# Reading a minibinder's interface with a Pseudoalteromonas LprI-domain protein

The starting design is an 80-residue minibinder that meets its target mainly through a loop. That target is a lysozyme inhibitor LprI N-terminal domain-containing protein from Pseudoalteromonas.

Target sequence: MTKFFRLLFCAGLPLITLSTHAYELRECKPIQSNSPAEARQFIKCLDSNIETLDRERTIWIKKLVMDMEELEQDTGNTQLLPIIRRSLKHQDNYIEDSCRWRYLHKMPNSTKAAVAYKECKIRLYTRHIEDLKLSY

Starting binder: SSAARRRALRRAVDRFLDELESGGPAALEAFRSRPPEESQRRLARFLASRGFPDVDLSGVDFSLFKDRKFIVAALADLVN

The predicted pose of the binder on its target:
Amino acid sequence: MTKFFRLLFCAGLPLITLSTHAYELRECKPIQSNSPAEARQFIKCLDSNIETLDRERTIWIKKLVMDMEELEQDTGNTQLLPIIRRSLKHQDNYIEDSCRWRYLHKMPNSTKAAVAYKECKIRLYTRHIEDLKLSY
Amino acid sequence: SSAARRRALRRAVDRFLDELESGGPAALEAFRSRPPEESQRRLARFLASRGFPDVDLSGVDFSLFKDRKFIVAALADLVN
């Protein structure tokens, strides 16, 4: 009884942590009319997806940094982590600039601009998460 | 006319931004950096008081413009 419960407890911890990082994006209903309310709901749905992706991206960035801090501790290689941190900053700048020009290109249609910006963010955040998940 | 309405809206937006900048350049940056819906509501309230209650600011993100000149130009074109 006691030995079985201790083994089950230890085996359960990793599985619970992994399941809390699963994410799912909402399917956003496309704008079908000139309704400002419909446009606001679509934009709100895109924002919800961006928030989900930002959380997921943050989790994978933290994993990368923690793994490389451990490698630095184990090997004494102090070059690796600064390069990784700089790469992450460049990725943020690339995503922001890449989506900002798509926003400005659609102005003065502010609804189309917001949609273009947010769909760009969703696309590029998804791509970055896929890259972060690659084994190293 | 449509042109006269656009010019009047431009002047109202300019006045709003002048009132912000009377508190210094940090006040404009603070406004631009707030969540877009919050900044939209604040400007929408001002515009309503100036005779523009129906301007739809949905999708406007003030942080994405270089400076106030581009904000004024873009917002003046929101009216049809």
């Amino acid at each position: 009884m006691t030995k079985f419960f201790r083994l089950l407890f230890c085996a359960g911890l990793p599985l619970i942590t992994l399941s809390t990082h699963a994410y799912e994006l909402r399917e956003c209903k496309p704008i079908q009319s000139n309704s400002p309310a419909e446009a606001r709901q679509f934009i709100k749905c895109l924002d919800s997806n961006i928030e989900t992706l930002d959380r997921e991206r943050t989790i994978w960035i933290k994993k990368l940094v923690m793994d490389m801090e451990e490698l630095e501790q184990d090997t004494g290689n102090t070059q690796l982590l600064p390069i990784i941190r700089r790469s992450l900053k460049h990725q943020d700048n690339y995503i922001e600039d890449s989506c900002r020009w798509r926003y400005l290109h659609k102005m003065p249609n502010s609804t189309k601009a917001a949609v273009a910006y947010k769909e760009c963010k969703i696309r590029l955040y998804t791509r970055h998460i896929e890259d972060l998940k690659l084994s190293y | 006319s449509s042109a006269a309405r656009r010019r009047a809206l431009r002047r109202a937006v300019d006045r709003f931004l002048d009132e912000l900048e009377s508190g210094g350049p940090a006040a404009l940056e603070a406004f631009r950096s707030r969540p877009p819906e919050e900044s939209q509501r604040r400007l929408a309230r001002f515009l309503a008081s100036r005779g523009f209650p129906d301007v739809d600011l949905s999708g406007v993100d003030f942080s994405l413009f270089k400076d106030r000149k581009f904000i004024v130009a873009a917002l003046a074109d929101l009216v049809n």

The binder's loop runs from Ser58, beside target Ser110, along target Tyr103 to Leu64 and Phe65. Farther on, binder Asp77 rests against target Pro108. All structures and binding effects here are computed, and none is measured at the bench.

Every swap is in the binder, and each mutant is compared with the reference, the best design so far.

## Gly59→Leu

Q: Gly59 hydrogen-bonds through its backbone to target Tyr103. What happens with leucine here?

A: The mutant ranks lower, with no reliable bound arrangement. Leucine may crowd the site or disfavor a bend that glycine allows.

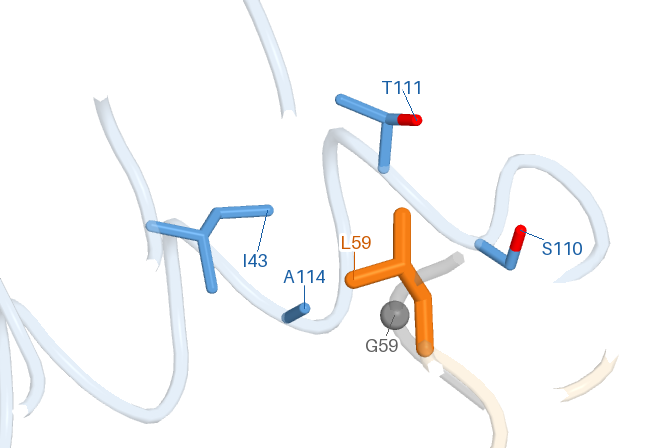
Gly59→Leu near target Ile43, Ser110, Thr111 and Ala114, with the old side chain gray, the new one orange and target residues blue. In every panel, a dashed line is a polar contact in that particular model; a bond that most other predictions lack is treated as absent in the text.

## Asp61→Leu

Q: Asp61 also makes a backbone hydrogen bond to target Tyr103. How does leucine compare?

A: It is predicted to be tolerated, and the reference stays. Leu61 keeps the bond and lies against target Tyr103, Ala114 and Tyr117, yet the added contact brings no clear gain.

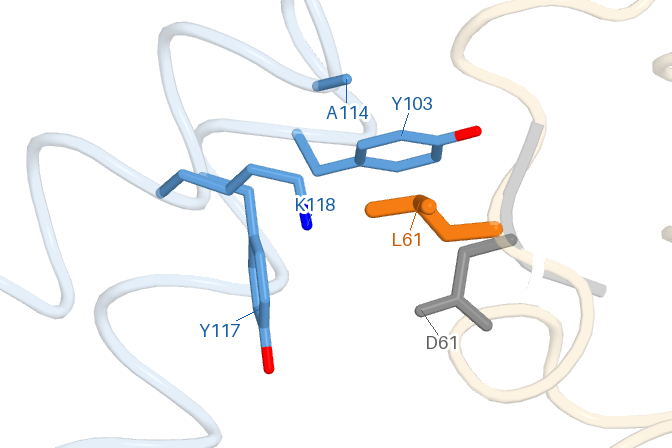
Asp61→Leu with target Tyr103, Ala114, Tyr117 and Lys118.

## Ser58→Gln

Q: Ser58's backbone bonds to target Ser110. What does the longer glutamine do?

A: The mutant ranks higher and becomes the reference. Gln58 keeps that bond, leans on target Arg40 and hydrogen-bonds to Thr111. Its reach and polar tip probably suit this partly polar patch.

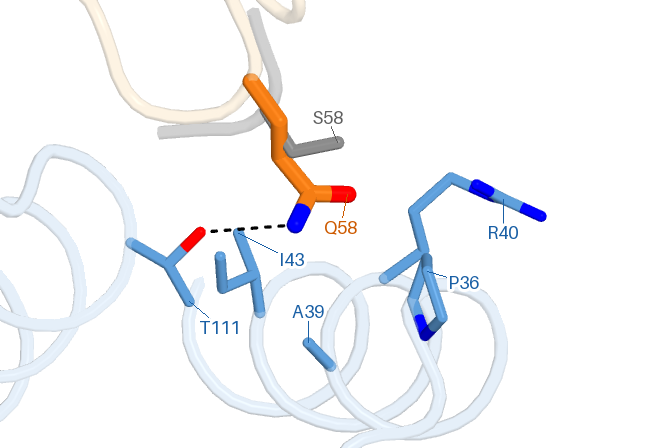
Ser58→Gln with target Ala39, Arg40, Ile43 and Thr111.

## Ala74→Asn

Q: Ala74, in the binder's fourth helix, only grazes target Met107 and Pro108. What about asparagine?

A: The swap is computed to be neutral and is not kept. Asn74 settles against Met107, apparently too little to matter here.

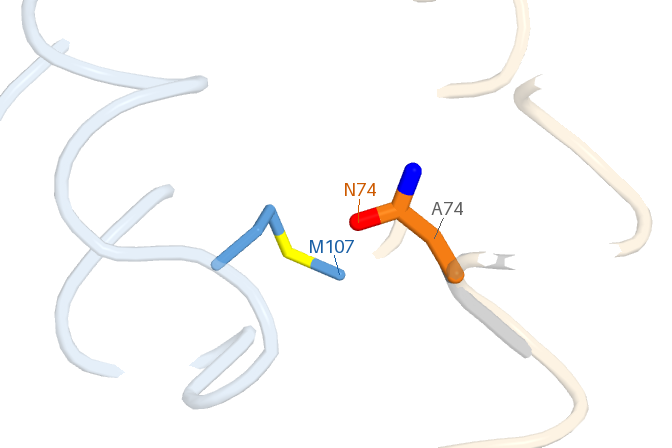
Ala74→Asn beside target Met107.

## Leu78→Ile

Q: Loop residue Leu78 brushes target Pro108 and Ser110. Does its isomer behave differently?

A: The ranking hardly moves, so leucine stays. Ile78 meets target Met107, perhaps just trading one modest contact for another.

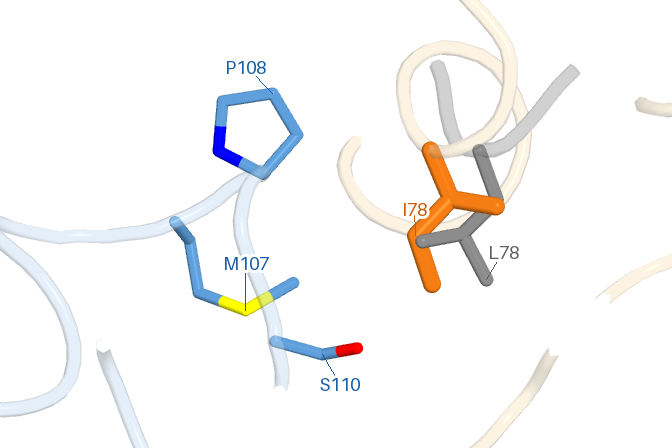
Leu78→Ile with target Met107, Pro108 and Ser110.

## Gly59→Ile

Q: Gly59 has its backbone bond to target Tyr103. How does isoleucine fare there?

A: It is predicted to be severely damaging, and no trustworthy pose emerges. Branching next to the backbone may aggravate the problem leucine posed.

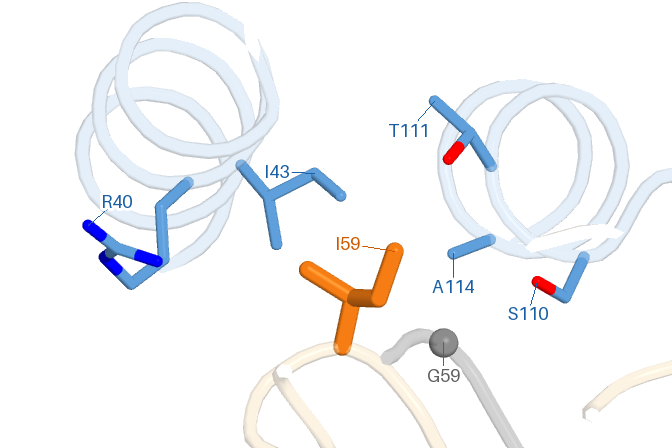
Gly59→Ile with target Arg40, Ile43, Thr111 and Ala114.

## Gln58→Ser and Leu78→Phe

Q: Gln58 engages target Arg40, Ser110 and Thr111, while Leu78 skims Pro108 and Ser110. What if they become serine and phenylalanine?

A: The pair ranks far lower and cannot be placed with confidence. The starting design docked with Ser58, which casts suspicion on the bulky Phe78, but that swap is not tested alone.

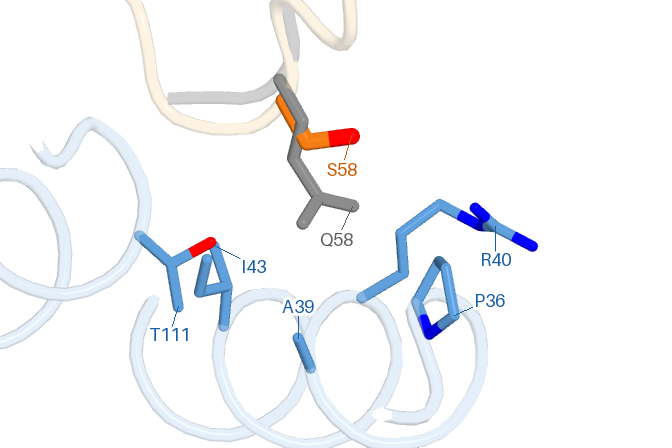
Gln58→Ser with target Ala39, Arg40, Ile43 and Thr111.

## Phe65→Met

Q: Phe65 lies against target Tyr103, Leu104 and Met107, and its backbone bonds to Arg100. What follows from methionine?

A: The swap is computed to be favorable and enters the reference. Met65 itself retains only Tyr103, but binder Phe70 now reaches Leu104 and Met107, and binder Gln58 meets target Ala39. A slimmer, flexible side chain may let its neighbors settle closer.

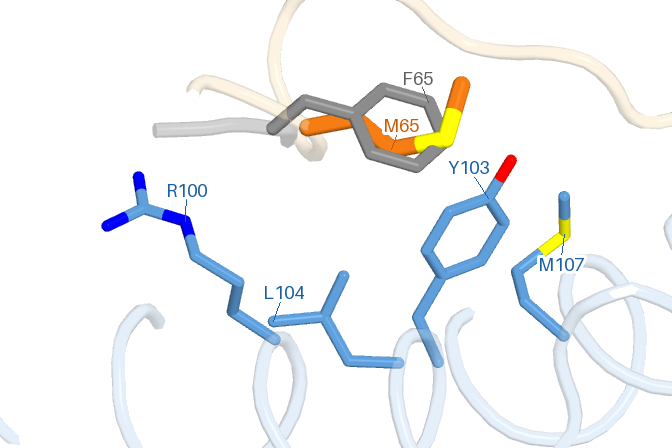
Phe65→Met with target Arg100, Tyr103, Leu104 and Met107.

## Leu64→Val

Q: Leu64 nestles among target Arg100, Tyr103 and Tyr117. How does the shorter valine do?

A: This mutant ranks much lower. Val64 touches the tyrosines but misses Arg100, and binder Gln58 loses its bond to target Thr111. Leucine's length probably helps seat the whole loop.

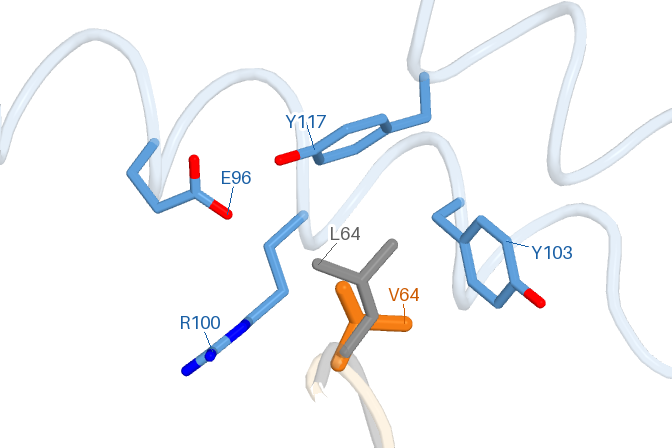
Leu64→Val with target Arg100, Tyr103 and Tyr117.

## Ala74→Asn and Leu78→Ile

Q: Ala74 now rests on target Pro108, and Leu78 lightly touches Pro108 and Ser110. What do asparagine and isoleucine do together?

A: The pair is predicted to be strongly advantageous, and both join the reference. Asn74 contacts Met107 and Pro108, and Ile78 sits on Ser110. The binder's tail gains hydrogen bonds, from Val79 to the Pro108 backbone and from Asn80 to Ser110.

Each swap alone was neutral, but that was before Met65 arrived. They may depend on each other, on Met65, or on both.

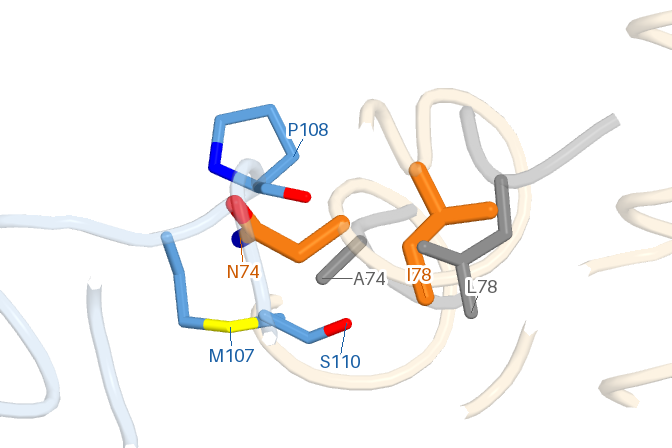
Ala74→Asn and Leu78→Ile with target Met107, Pro108 and Ser110.

## Asn74→Ala

Q: Asn74 lies against target Met107 and Pro108. What if it returns to alanine while Ile78 remains?

A: The reversal is computed to be highly unfavorable. Ala74 scarcely reaches either residue, binder Ile78 leaves target Ser110, and the tail loses bonds to the target backbone. Asn74 therefore matters in this setting, probably by positioning the tail.

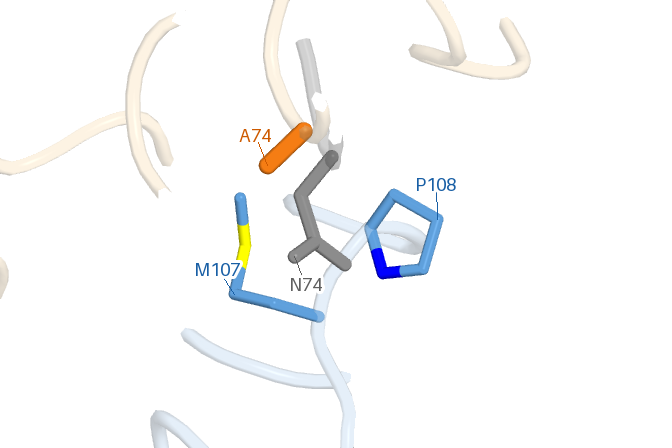
Asn74→Ala with target Met107 and Pro108.

## Met65→Gln

Q: In the current reference, Met65 touches target Tyr103 and Met107. How does the similarly sized glutamine compare?

A: It ranks far lower. Gln65 keeps Tyr103 but loses Met107, and its amide is likely a poor match for this greasy patch.

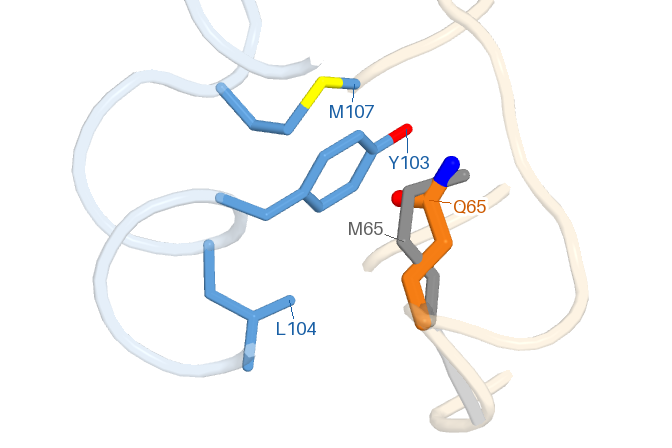
Met65→Gln with target Tyr103, Leu104 and Met107.

## Asp61→Asn

Q: Asp61 rests on target Tyr103 and bonds to it through the backbone. What does removing the charge with asparagine do?

A: The change is predicted to be tolerated, and Asp61 stays. Asn61 makes the same contacts, suggesting, as leucine did, that the charge is dispensable.

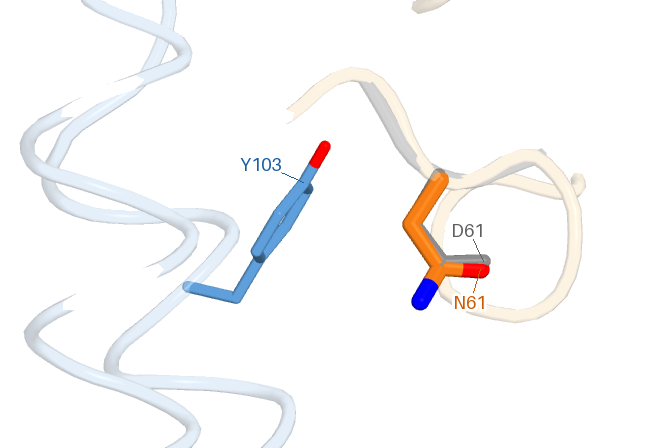
Asp61→Asn beside target Tyr103.

## Leu64→Phe and Met65→Glu

Q: Leu64 contacts target Arg100, Tyr103 and Tyr117, and Met65 contacts Tyr103 and Met107. What happens with phenylalanine and glutamate in their places?

A: The prediction is heavily damaging, with no dependable docking. The ring could crowd its site, or the charge could clash with a nonpolar surface; this mutant cannot separate the two.

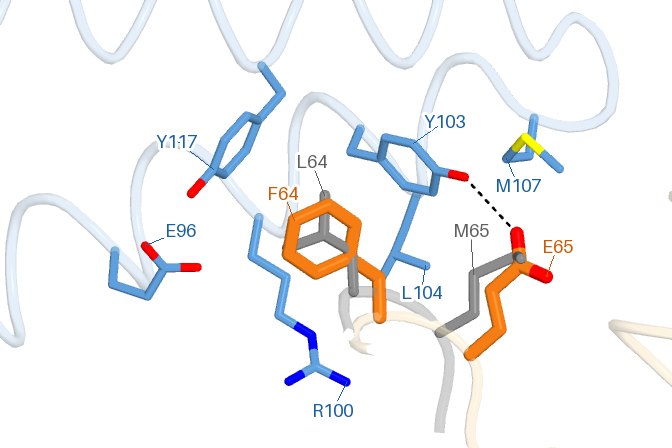
Leu64→Phe and Met65→Glu with target Arg100, Tyr103, Met107 and Tyr117.

## Asp61→His and Val79→Leu

Q: Asp61 sits on target Tyr103, and Val79 pairs backbones with target Pro108. How do histidine and leucine fare?

A: Together they rank much lower. His61 keeps the Tyr103 contacts, but Leu79 finds no lasting partner. Binder Ile78 shifts from target Ser110 to Met107 and Pro108, and binder Asn80 loses its bond to the Ser110 backbone. The disturbed tail points toward Leu79, though neither swap is isolated.

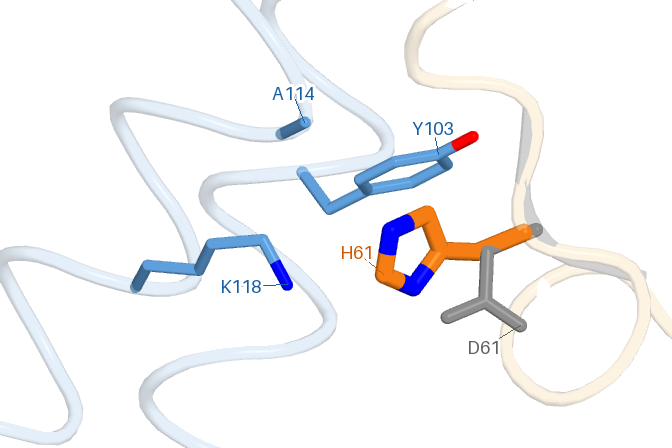
Asp61→His with target Tyr103, Ala114 and Lys118.

## Phe70→Tyr

Q: Phe70, in the fourth helix, covers target Leu104 and Met107. What does tyrosine's hydroxyl change?

A: The result is computed to be neutral, so Phe70 remains. Tyr70 keeps both contacts and bonds to the Leu104 backbone, while binder Gln58 loses target Ala39 and its bond to the Arg40 backbone. Gain and loss may cancel.

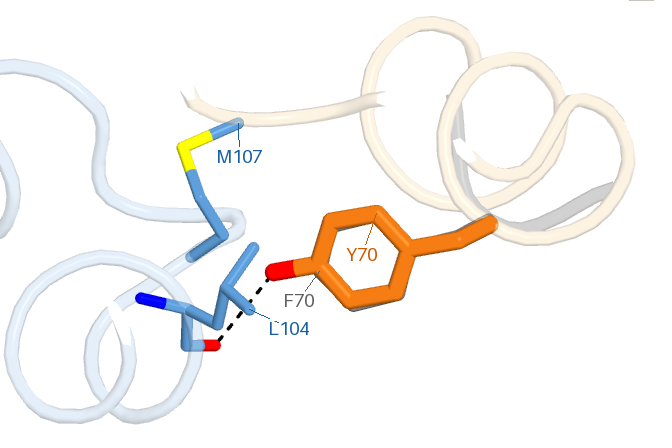
Phe70→Tyr with target Leu104 and Met107.

## Gly59→Gln

Q: Gly59 still bonds through its backbone to target Tyr103. What about a flexible, polar glutamine?

A: The mutant ranks far lower. Gln59 keeps the bond and touches target Ile43, Ser110, Thr111 and Ala114, but binder Gln58 loses Ala39 and its bond to the Arg40 backbone. Added contact is no guarantee of improvement: like leucine and isoleucine, glutamine probably distorts a loop that fits best with glycine.

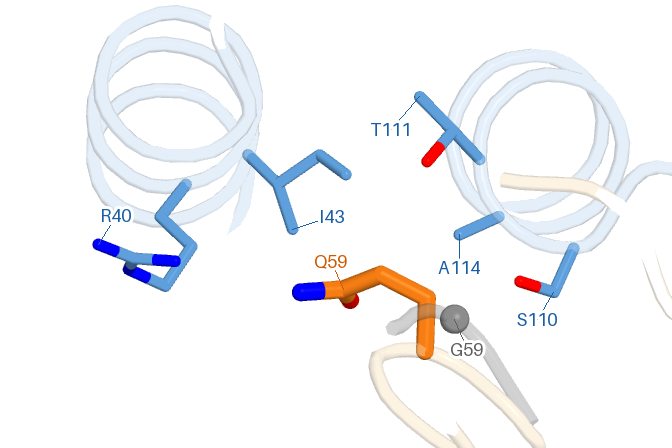
Gly59→Gln with target Ile43, Ser110, Thr111 and Ala114.

## The resulting design

The best design carries Ser58→Gln, Phe65→Met, Ala74→Asn and Leu78→Ile. It ranks far higher than the start, and its interface is predicted with confidence.

Final binder: SSAARRRALRRAVDRFLDELESGGPAALEAFRSRPPEESQRRLARFLASRGFPDVDLQGVDFSLMKDRKFIVANLADIVN

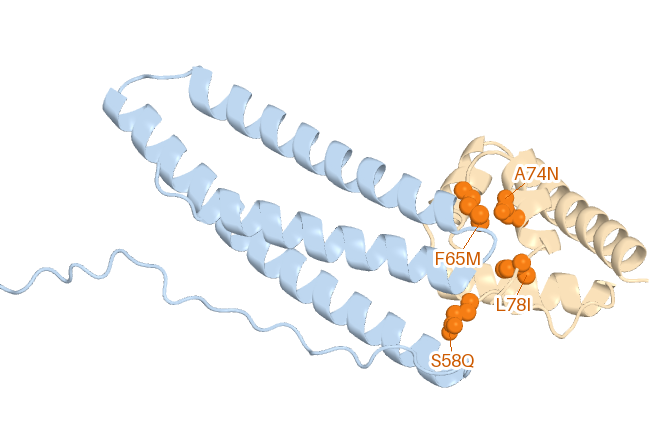
The whole final complex, with the target pale blue, the binder pale orange and side chains that differ from the start as orange spheres.

## What this target wants

Around target Tyr103, the predictions favor a closely fitted binder loop: glycine at 59, leucine at 64 and flexible, nonpolar methionine at 65. Glutamine at binder position 58 extends the interface to target Arg40 and Thr111. Binder position 61 accepts aspartate, asparagine or leucine, all keeping the backbone bond.

Target Leu104 and Met107 suit an aromatic ring at binder position 70, either phenylalanine or tyrosine. Along target Met107 to Thr111, the favored binder combination is Asn74 with Ile78, with Val79 and Asn80 supplying hydrogen bonds.

The predictions argue against bulk at binder position 59, shortening 64 to valine, a polar side chain at 65 and, in the final setting, alanine at 74. Phe64, Glu65, Phe78, His61 and Leu79 appear only in unfavorable pairs, so their individual effects remain uncertain.